Designing a minibinder against RsfS

The target is the ribosomal silencing factor RsfS from Bacillota.

Target sequence: MKETIDAQVKGILETLYDKKALNILAIPVGDKTVLADWFIVCSGRATPQVKALCDELEDKAAGFGLTLRRREGYAEARWIVLDYGDILVHIFHPEERQYYNMEHLWDTDNGTIRYSEQRDAELR

Starting binder sequence: SERERRREERRRRRNFFKRWLKLLRRRGQSRAARLRERGDYEAAAELLAADRNFAKQAYEEFMRQEEEEEEEELDEEDLEELEEVRELLEQFQ

Backbone model:
């Protein structure tokens, strides 16, 4: 059964959070670019975790009805892009995340889900 | 050295932005091609125009950040890296 786009986004966010990704954002970009409907951004703590996050998401993605079209940057694990069509997932090494101000470019009209903060507040 | 560290940071930021532009362009071209395959030529043209406008907006923000963080005179490597960014933007035509 095919998941809806919102359920797919939630599944990705939960997978990343449960695997201890840092600074998880979901940015609705469909009204600003033809690139995708959603950018999902997160960081790992170090190279091994960046790869592990990618591996875990790939393992879970079919269960969300997602088909991987392209994976870039896995070997270096400084910035991995997982292209699921209407959803692009960006997994950063922490050093790389600081130089990339993606939310500044996209989050001008709001709608960004700051998932790490949301989930951390719920666990209070 | 501290000068070498700051130069490396500038290089990484520029390489990051170049890769982002390549991703954006590749996605726009792919989506436009699918529209053309369906005979939706006007929609394909509109999509590519939107892609170009978005890339231009991103470039303007990138350059504002470069100017804000620029504390030293740009050397030849800096100028080459920035020209590469501009050339990538031009490929959105």

All structures and outcomes here are computed, not measured, with each design judged at its predicted binding interface.

The first variant is Arg19→His/Phe54→Glu, and its predicted binding is weaker than that of the starting design. In the binder's first helix, Arg19 forms a salt bridge with target Glu72 and a hydrogen bond to the backbone of target Trp79. In the second helix, Phe54 rests against target Lys32, Thr33 and Trp106. The variant cannot be placed reliably, so its contacts are unknown, and it is dropped.

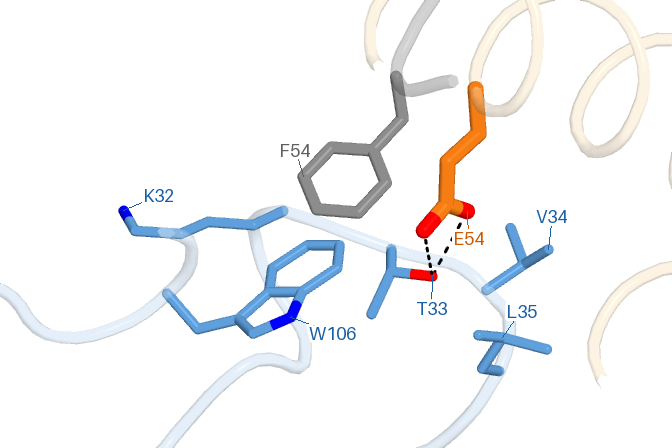
Phe54→Glu near target Lys32, Thr33 and Trp106, with the old side chain gray, the new one orange and target residues blue. Dashes in these pictures mark polar contacts in a single prediction; the discussion ignores those that don't recur across predictions.

If Arg13→Ile/Leu24→Phe is made, the binder is expected to bind worse. Binder Arg13 only grazes target Tyr99, while Leu24 meets Leu35 in a target loop. A phenyl ring may fit poorly there, but the variant's position is too uncertain to tell, and neither replacement is kept.

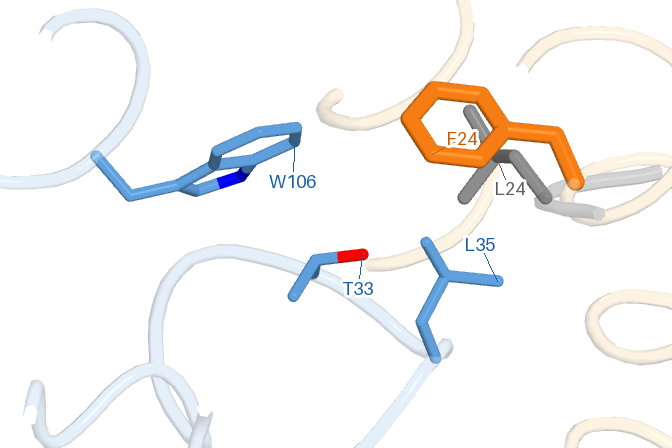
Leu24→Phe near target Thr33, Leu35 and Trp106.

With Phe16→Ile/Arg34→Phe in place, predicted binding is about the same. Binder Phe16 sits among the target's aromatic Trp79, Phe92 and Tyr100; isoleucine keeps Trp79 and meets Tyr99 instead of the other two. Phe34 removes a positive charge near target Arg69 but finds no lasting partner. Losses and gains may cancel, and the starting design stays.

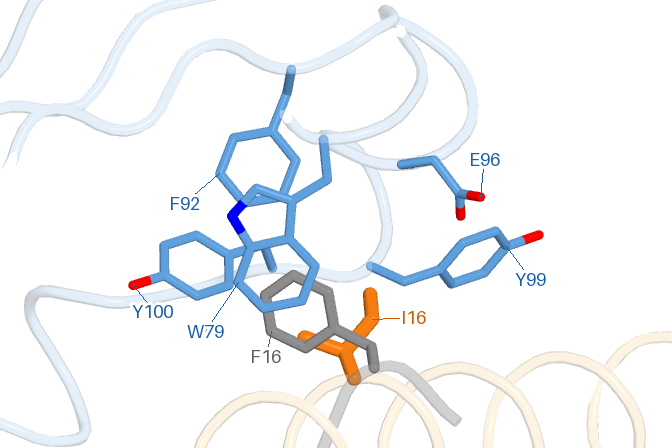
Phe16→Ile among target Trp79, Phe92, Tyr99 and Tyr100.

With Glu9→Leu/Phe54→His installed, the model predicts an equivalent binder. Leucine lies against target Tyr99, which the glutamate only brushed, while histidine gives up the contacts of binder Phe54. That suggests the phenyl ring is dispensable, unless the leucine compensates. The pair is not adopted.

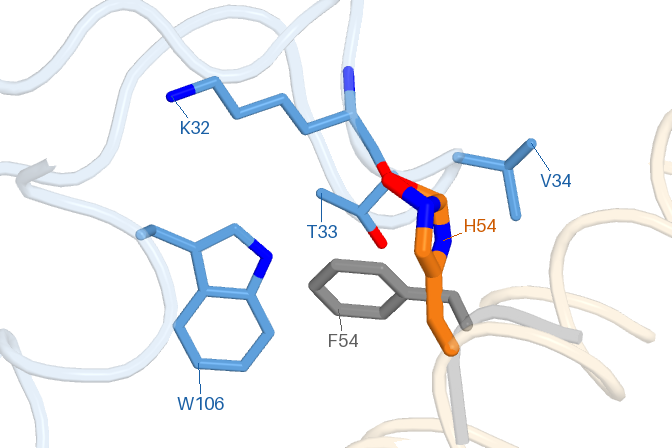
Phe54→His near target Lys32, Thr33 and Trp106.

Arg12→Lys/Glu61→Lys leaves the computed stability of the complex essentially unchanged. Binder Lys12 still leans on target Tyr99 and no longer brings a positive charge close to target Arg78. Binder Lys61 loses the glutamate's hydrogen bond to target His104 and only skims that region. The starting design remains the best design so far.

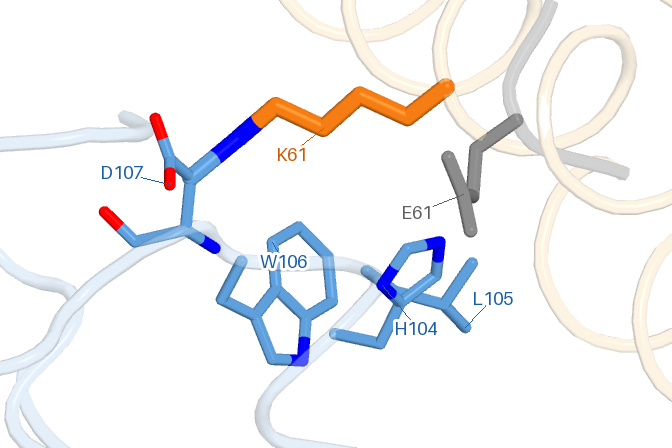
Glu61→Lys beside target His104, Leu105, Trp106 and Asp107.

With Leu23→Ile/Arg27→Phe, the binder's predicted hold on the target tightens. Both positions, in the first helix, face the target's strands. Isoleucine adds target Trp79 to the leucine's contact with Val81. Phenylalanine gives up the arginine's backbone hydrogen bonds and salt bridge to target Asp83, and settles against target Phe39, Gly85, Asp86 and Leu88. Binder Arg31 gains a salt bridge to target Asp37. Covering nonpolar surface plausibly outweighs the lost polar bonds, though the credit cannot be divided. Both replacements are carried forward.

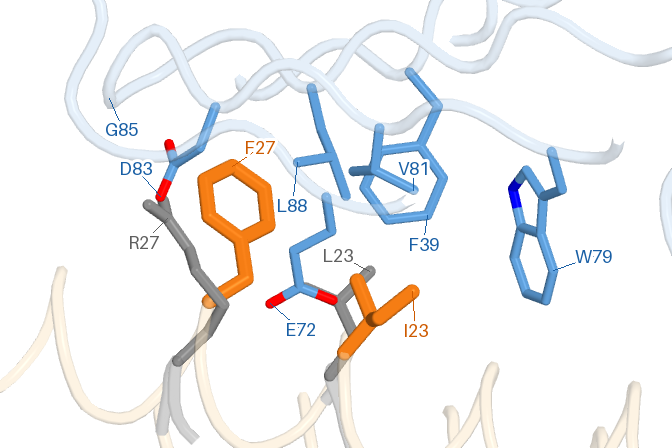
Leu23→Ile and Arg27→Phe with target Phe39, Trp79, Val81, Asp83 and Leu88.

For Glu46→Tyr/Ala58→Gly, predicted binding is on par with the best design so far. These second-helix positions lie at the fringe: tyrosine loses the glutamate's faint contact with target Asp31 and Thr33, and glycine, like alanine, only brushes target Leu105. The binder shifts, moving its Phe27 from target Phe39 toward Arg70 and Val81, without net benefit. The pair is left behind.

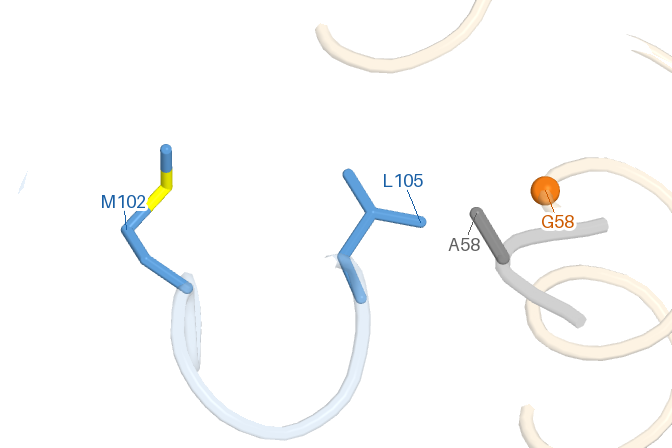
Ala58→Gly near target Met102 and Leu105.

If Phe16→Tyr/Arg31→Lys is made, the binder is expected to bind equally well. Tyrosine retains the ring's contacts with target Trp79, Phe92 and Tyr99 but loses Tyr100. As the binder shifts, lysine trades the salt bridge with target Asp37 for hydrogen bonds to the backbone of target Leu35 and Gly85. Each replacement preserves the general chemistry, which may explain the tie. Neither is kept.

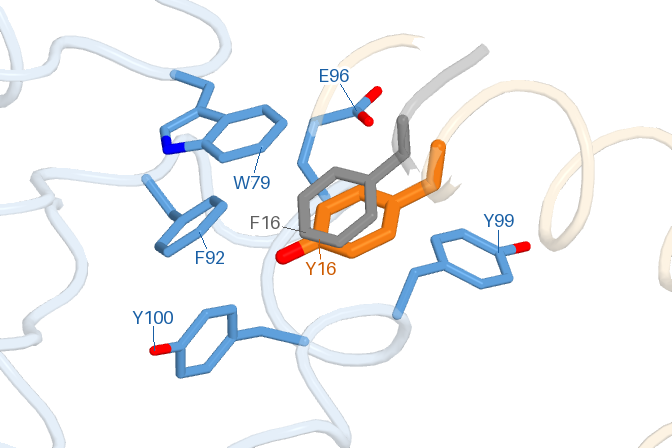
Phe16→Tyr among target Trp79, Phe92, Tyr99 and Tyr100.

With Arg13→His/Arg34→Tyr in place, predicted binding is weaker. In the best design so far, binder Arg13 lies against target Tyr99, and binder Arg34 against target Arg69. Removing the latter pairing of like charges might seem helpful, yet the variant finds no dependable placement. The contacts do not explain the loss, and both arginines stay.

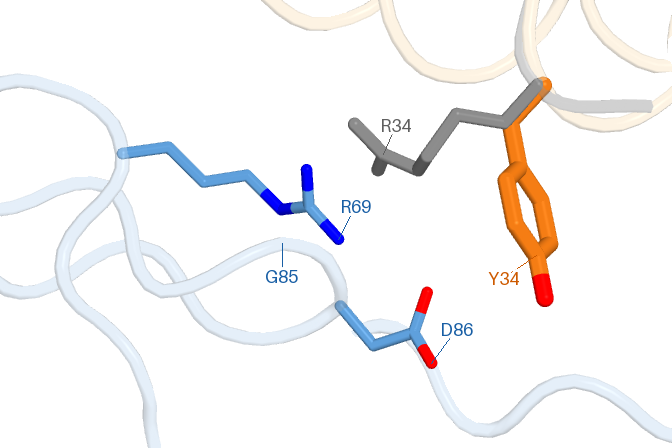
Arg34→Tyr near target Arg69, Gly85 and Asp86, with the variant laid onto the earlier design's pose.

With Arg26→Ala/Glu61→Asn installed, the model predicts a far inferior binder. Binder Arg26 bridges to target Glu72, though it also lies near the like-charged Arg70, and binder Glu61 touches target Leu105. Alanine can pair with neither charge, which may matter, but the variant's contacts cannot be resolved. It is discarded.

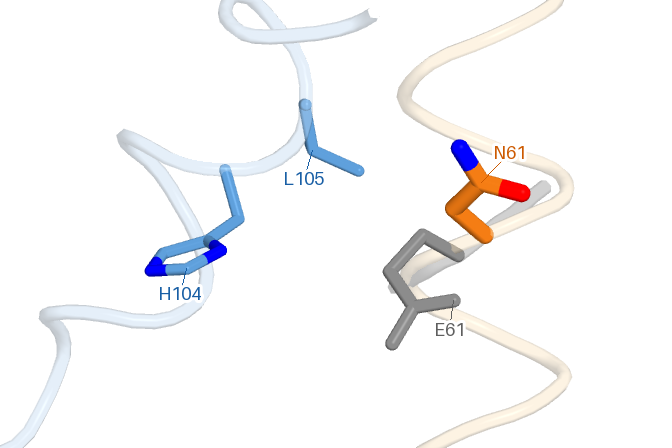
Glu61→Asn near target His104 and Leu105.

Asn15→Arg/Phe54→Glu greatly stabilizes the modelled complex. Binder Asn15 had no steady partner, and arginine only grazes target Tyr100. Glu54 leaves target Trp106 and hydrogen-bonds to Thr33 and the backbone of Val34, a loop whose exposed polar groups suit a carboxylate. The binder also repositions, bringing its Trp20 and Leu24 onto target Leu35 and its Phe27 onto target Arg70. Since Glu54 also appeared in the first, weaker variant, its effect seems to depend on the surrounding sequence. Both replacements are carried forward.

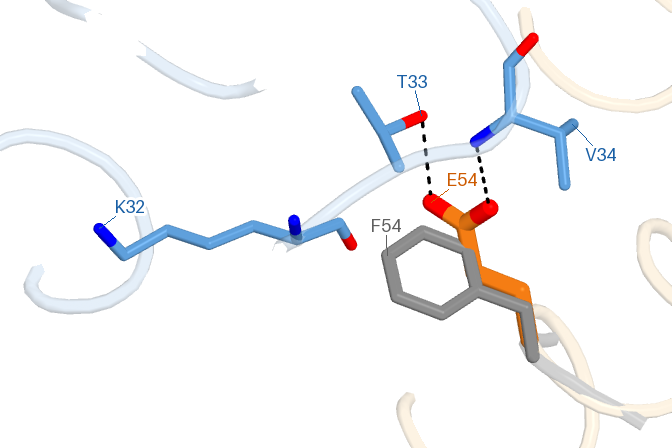
Phe54→Glu beside target Lys32, Thr33 and Val34, with the old binder laid onto the new pose.

With Arg19→Glu/Glu54→Pro, the predicted hold loosens sharply. Binder Arg19 lies along target Trp79 and donates a hydrogen bond to its backbone, which a glutamate side chain cannot do. Proline cannot reproduce Glu54's bonds to the target loop and tends to break helices. Either could account for a variant with no credible placement, and it is dropped.

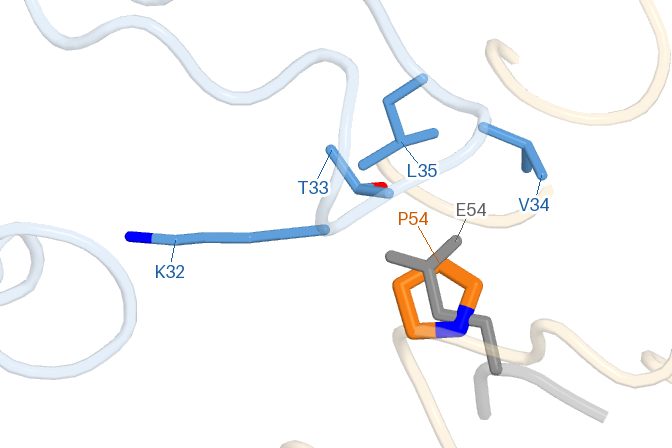
Glu54→Pro beside target Lys32, Thr33, Val34 and Leu35.

For Arg26→Glu/Glu54→Asn, predicted binding is stronger than that of the best design so far. Reversing the charge at binder position 26 switches its salt bridge from target Glu72 to Arg70, leaving a like charge near Glu72. Asn54 gives up the loop hydrogen bonds and only skims target Lys32 and Trp106. Meanwhile binder Arg19 gains a hydrogen bond to the backbone of target Glu72, and binder Arg31 one to that of target Val34. The gain may lie in this rearranged network. Both replacements are carried forward.

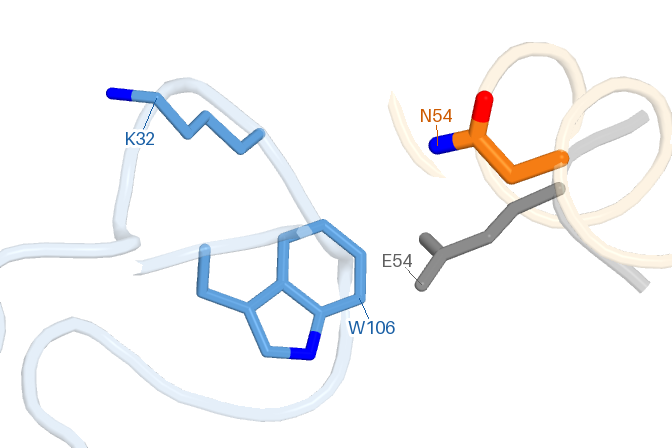
Glu54→Asn near target Lys32 and Trp106, with the old binder laid onto the new pose.

If Arg19→His/Leu47→Met is made, the binder is expected to bind much worse. Histidine is probably too short to reach both target backbone sites that Arg19 now holds. Binder Leu47 nestles against the target loop from Asp31 to Val34, where flexible methionine may fit differently. The variant cannot be positioned reliably and is set aside. Arg19 is a recurring suspect, although it is never replaced alone.

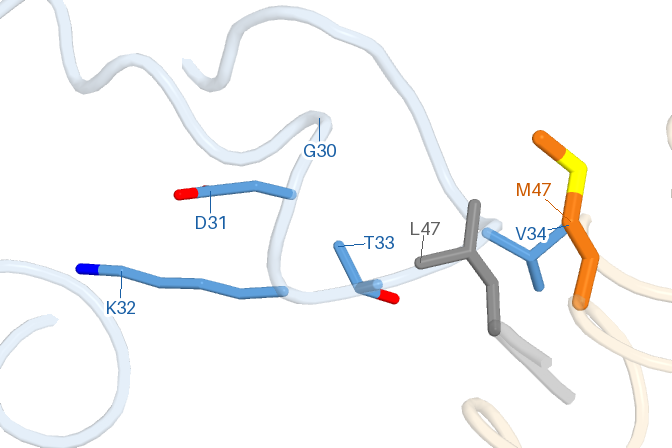
Leu47→Met against the target loop from Gly30 to Val34.

With Arg12→His/Asn54→Glu in place, predicted binding is weaker. Histidine keeps the contact with target Tyr99 and removes the like charge near target Arg78, and glutamate restores the hydrogen bonds to target Thr33 and Val34. Both look locally favorable, but binder Arg19 and Arg31 lose their bonds to the backbone of target Glu72 and Val34, respectively. A bond gained in one place may cost another elsewhere. The pair is not kept.

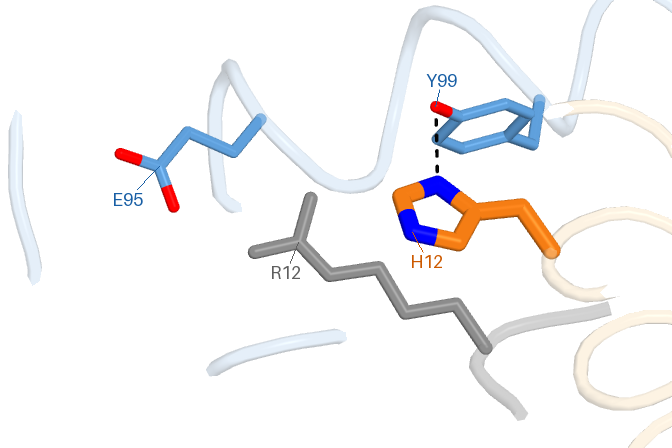
Arg12→His near target Glu95 and Tyr99.

With Arg31→Val/Arg34→Trp installed, the model predicts a much poorer binder. Binder Arg31 runs along target Val34, Leu35 and Ala36 and forms salt bridges with Asp37 and Asp86. Binder Arg34 hydrogen-bonds to the backbone of target Gly85. The variant has no trustworthy placement, plausibly because this acidic patch loses two long, positive partners. Both arginines are retained.

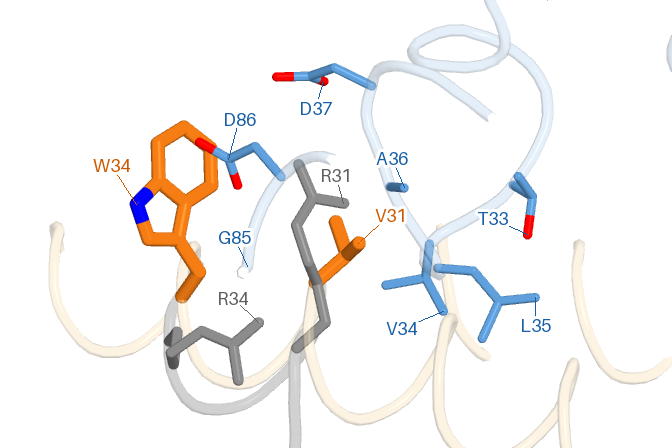
Arg31→Val and Arg34→Trp near target Val34, Asp37, Gly85 and Asp86, with the variant laid onto the earlier design's pose.

Phe16→Tyr/Glu26→Gly strongly destabilizes the modelled complex. Tyrosine gains hydrogen bonds to target Glu96 and Tyr100 but leaves Trp79, Phe92 and Met102. Glycine forfeits the salt bridge to target Arg70 and may weaken the helix, and binder Arg19 loses its bond to the backbone of target Glu72. Tyr16 was tolerated earlier, which casts suspicion on the glycine, although the ring sits differently here. The variant is dropped.

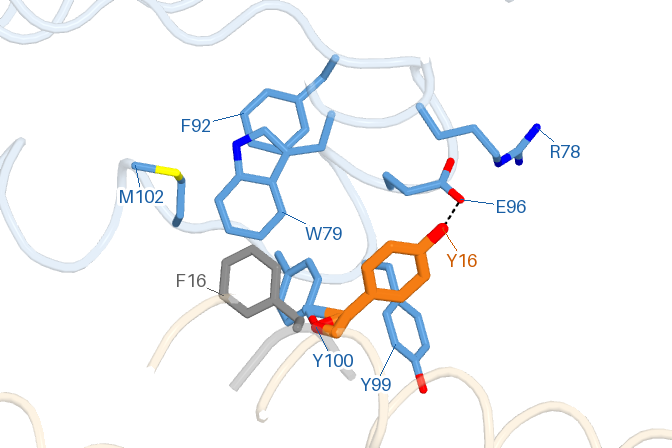
Phe16→Tyr among target Trp79, Phe92, Glu96, Tyr99 and Tyr100.

With Phe27→His/Arg34→Lys, the predicted hold loosens. Binder Phe27 now covers target Arg70, Glu72, Val81, Asp83 and Leu88. Of these, the more polar histidine keeps only Leu88, turning to Phe39 and a hydrogen bond with Asp37 as the binder shifts. Lys34 exchanges the bond to target Gly85 for a salt bridge with Asp86. The new polar bonds apparently do not repay what is lost, and neither replacement is kept.

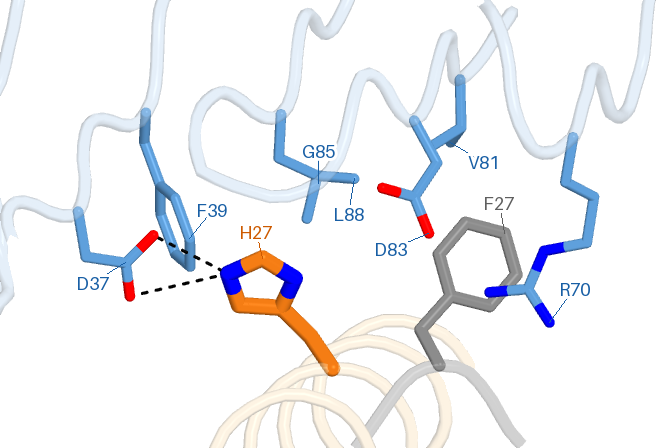
Phe27→His among target Asp37, Phe39, Arg70, Val81 and Leu88.

For Arg12→Lys/Phe27→Val, predicted binding is far weaker than that of the best design so far. Lysine preserves the contact with target Tyr99, as it did in an earlier, neutral variant. Valine touches target Leu35, Asp83 and Leu88 but no longer reaches Arg70, Glu72 or Val81, and binder Arg31 loses its salt bridge to target Asp37. The likely lesson is that position 27 needs breadth as well as nonpolar character. This variant is also discarded.

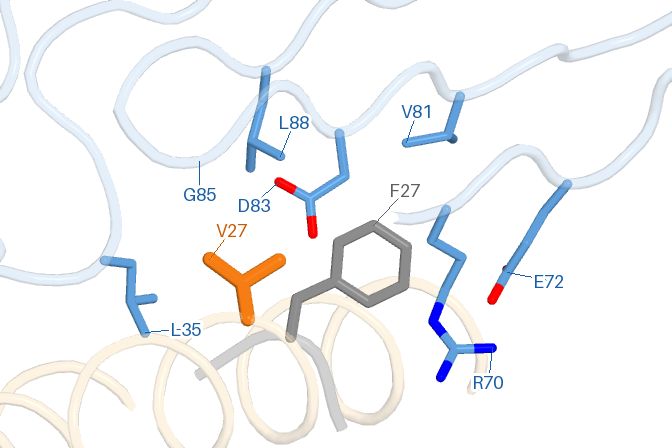
Phe27→Val among target Leu35, Arg70, Val81, Asp83 and Leu88.

The best design overall carries Asn15→Arg/Leu23→Ile/Arg26→Glu/Arg27→Phe/Phe54→Asn. It is predicted to bind far better than the starting design, with a confidently modelled interface.

Final binder sequence: SERERRREERRRRRRFFKRWLKILREFGQSRAARLRERGDYEAAAELLAADRNNAKQAYEEFMRQEEEEEEEELDEEDLEELEEVRELLEQFQ

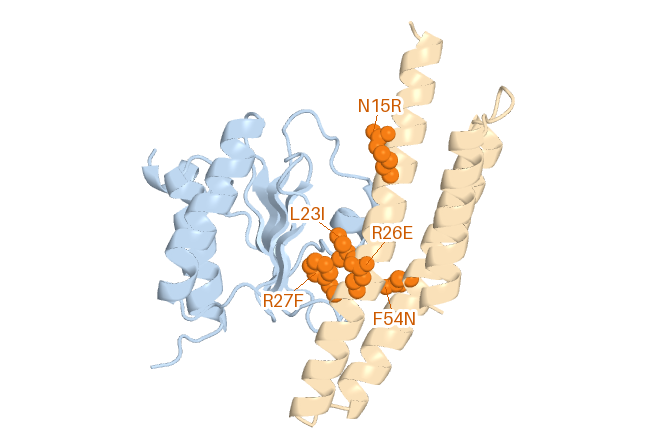
The final complex, with the target pale blue, the binder pale orange and the side chains that differ from the start as orange spheres.

For this target, the predictions favor a helix that lays large nonpolar side chains across the strands and the neighboring loop. Binder Phe27 spans the patch around target Val81 and Leu88, Ile23 and Leu24 meet target Leu35, Phe16 sits against target Trp79 and Phe92, and Trp20 against target Met102 and Trp106. Charged residues border this core: binder Arg19 reaches the backbone of target Glu72 and Trp79, Glu26 pairs with target Arg70, and Arg31 and Arg38 serve the acidic patch at target Asp37 and Asp86. From the second helix, Leu47, Leu48 and Asp51 hold the loop around target Val34, while position 54 can be polar and need not make strong contacts itself.

The predictions disfavor variants that replace binder Arg19, put alanine or glycine at 26, make 27 smaller or more polar, strip the positive charge from 31 and 34 together, or put proline at 54. Because the replacements all come in pairs, these preferences are inferences, and each is best read in the setting of the whole interface.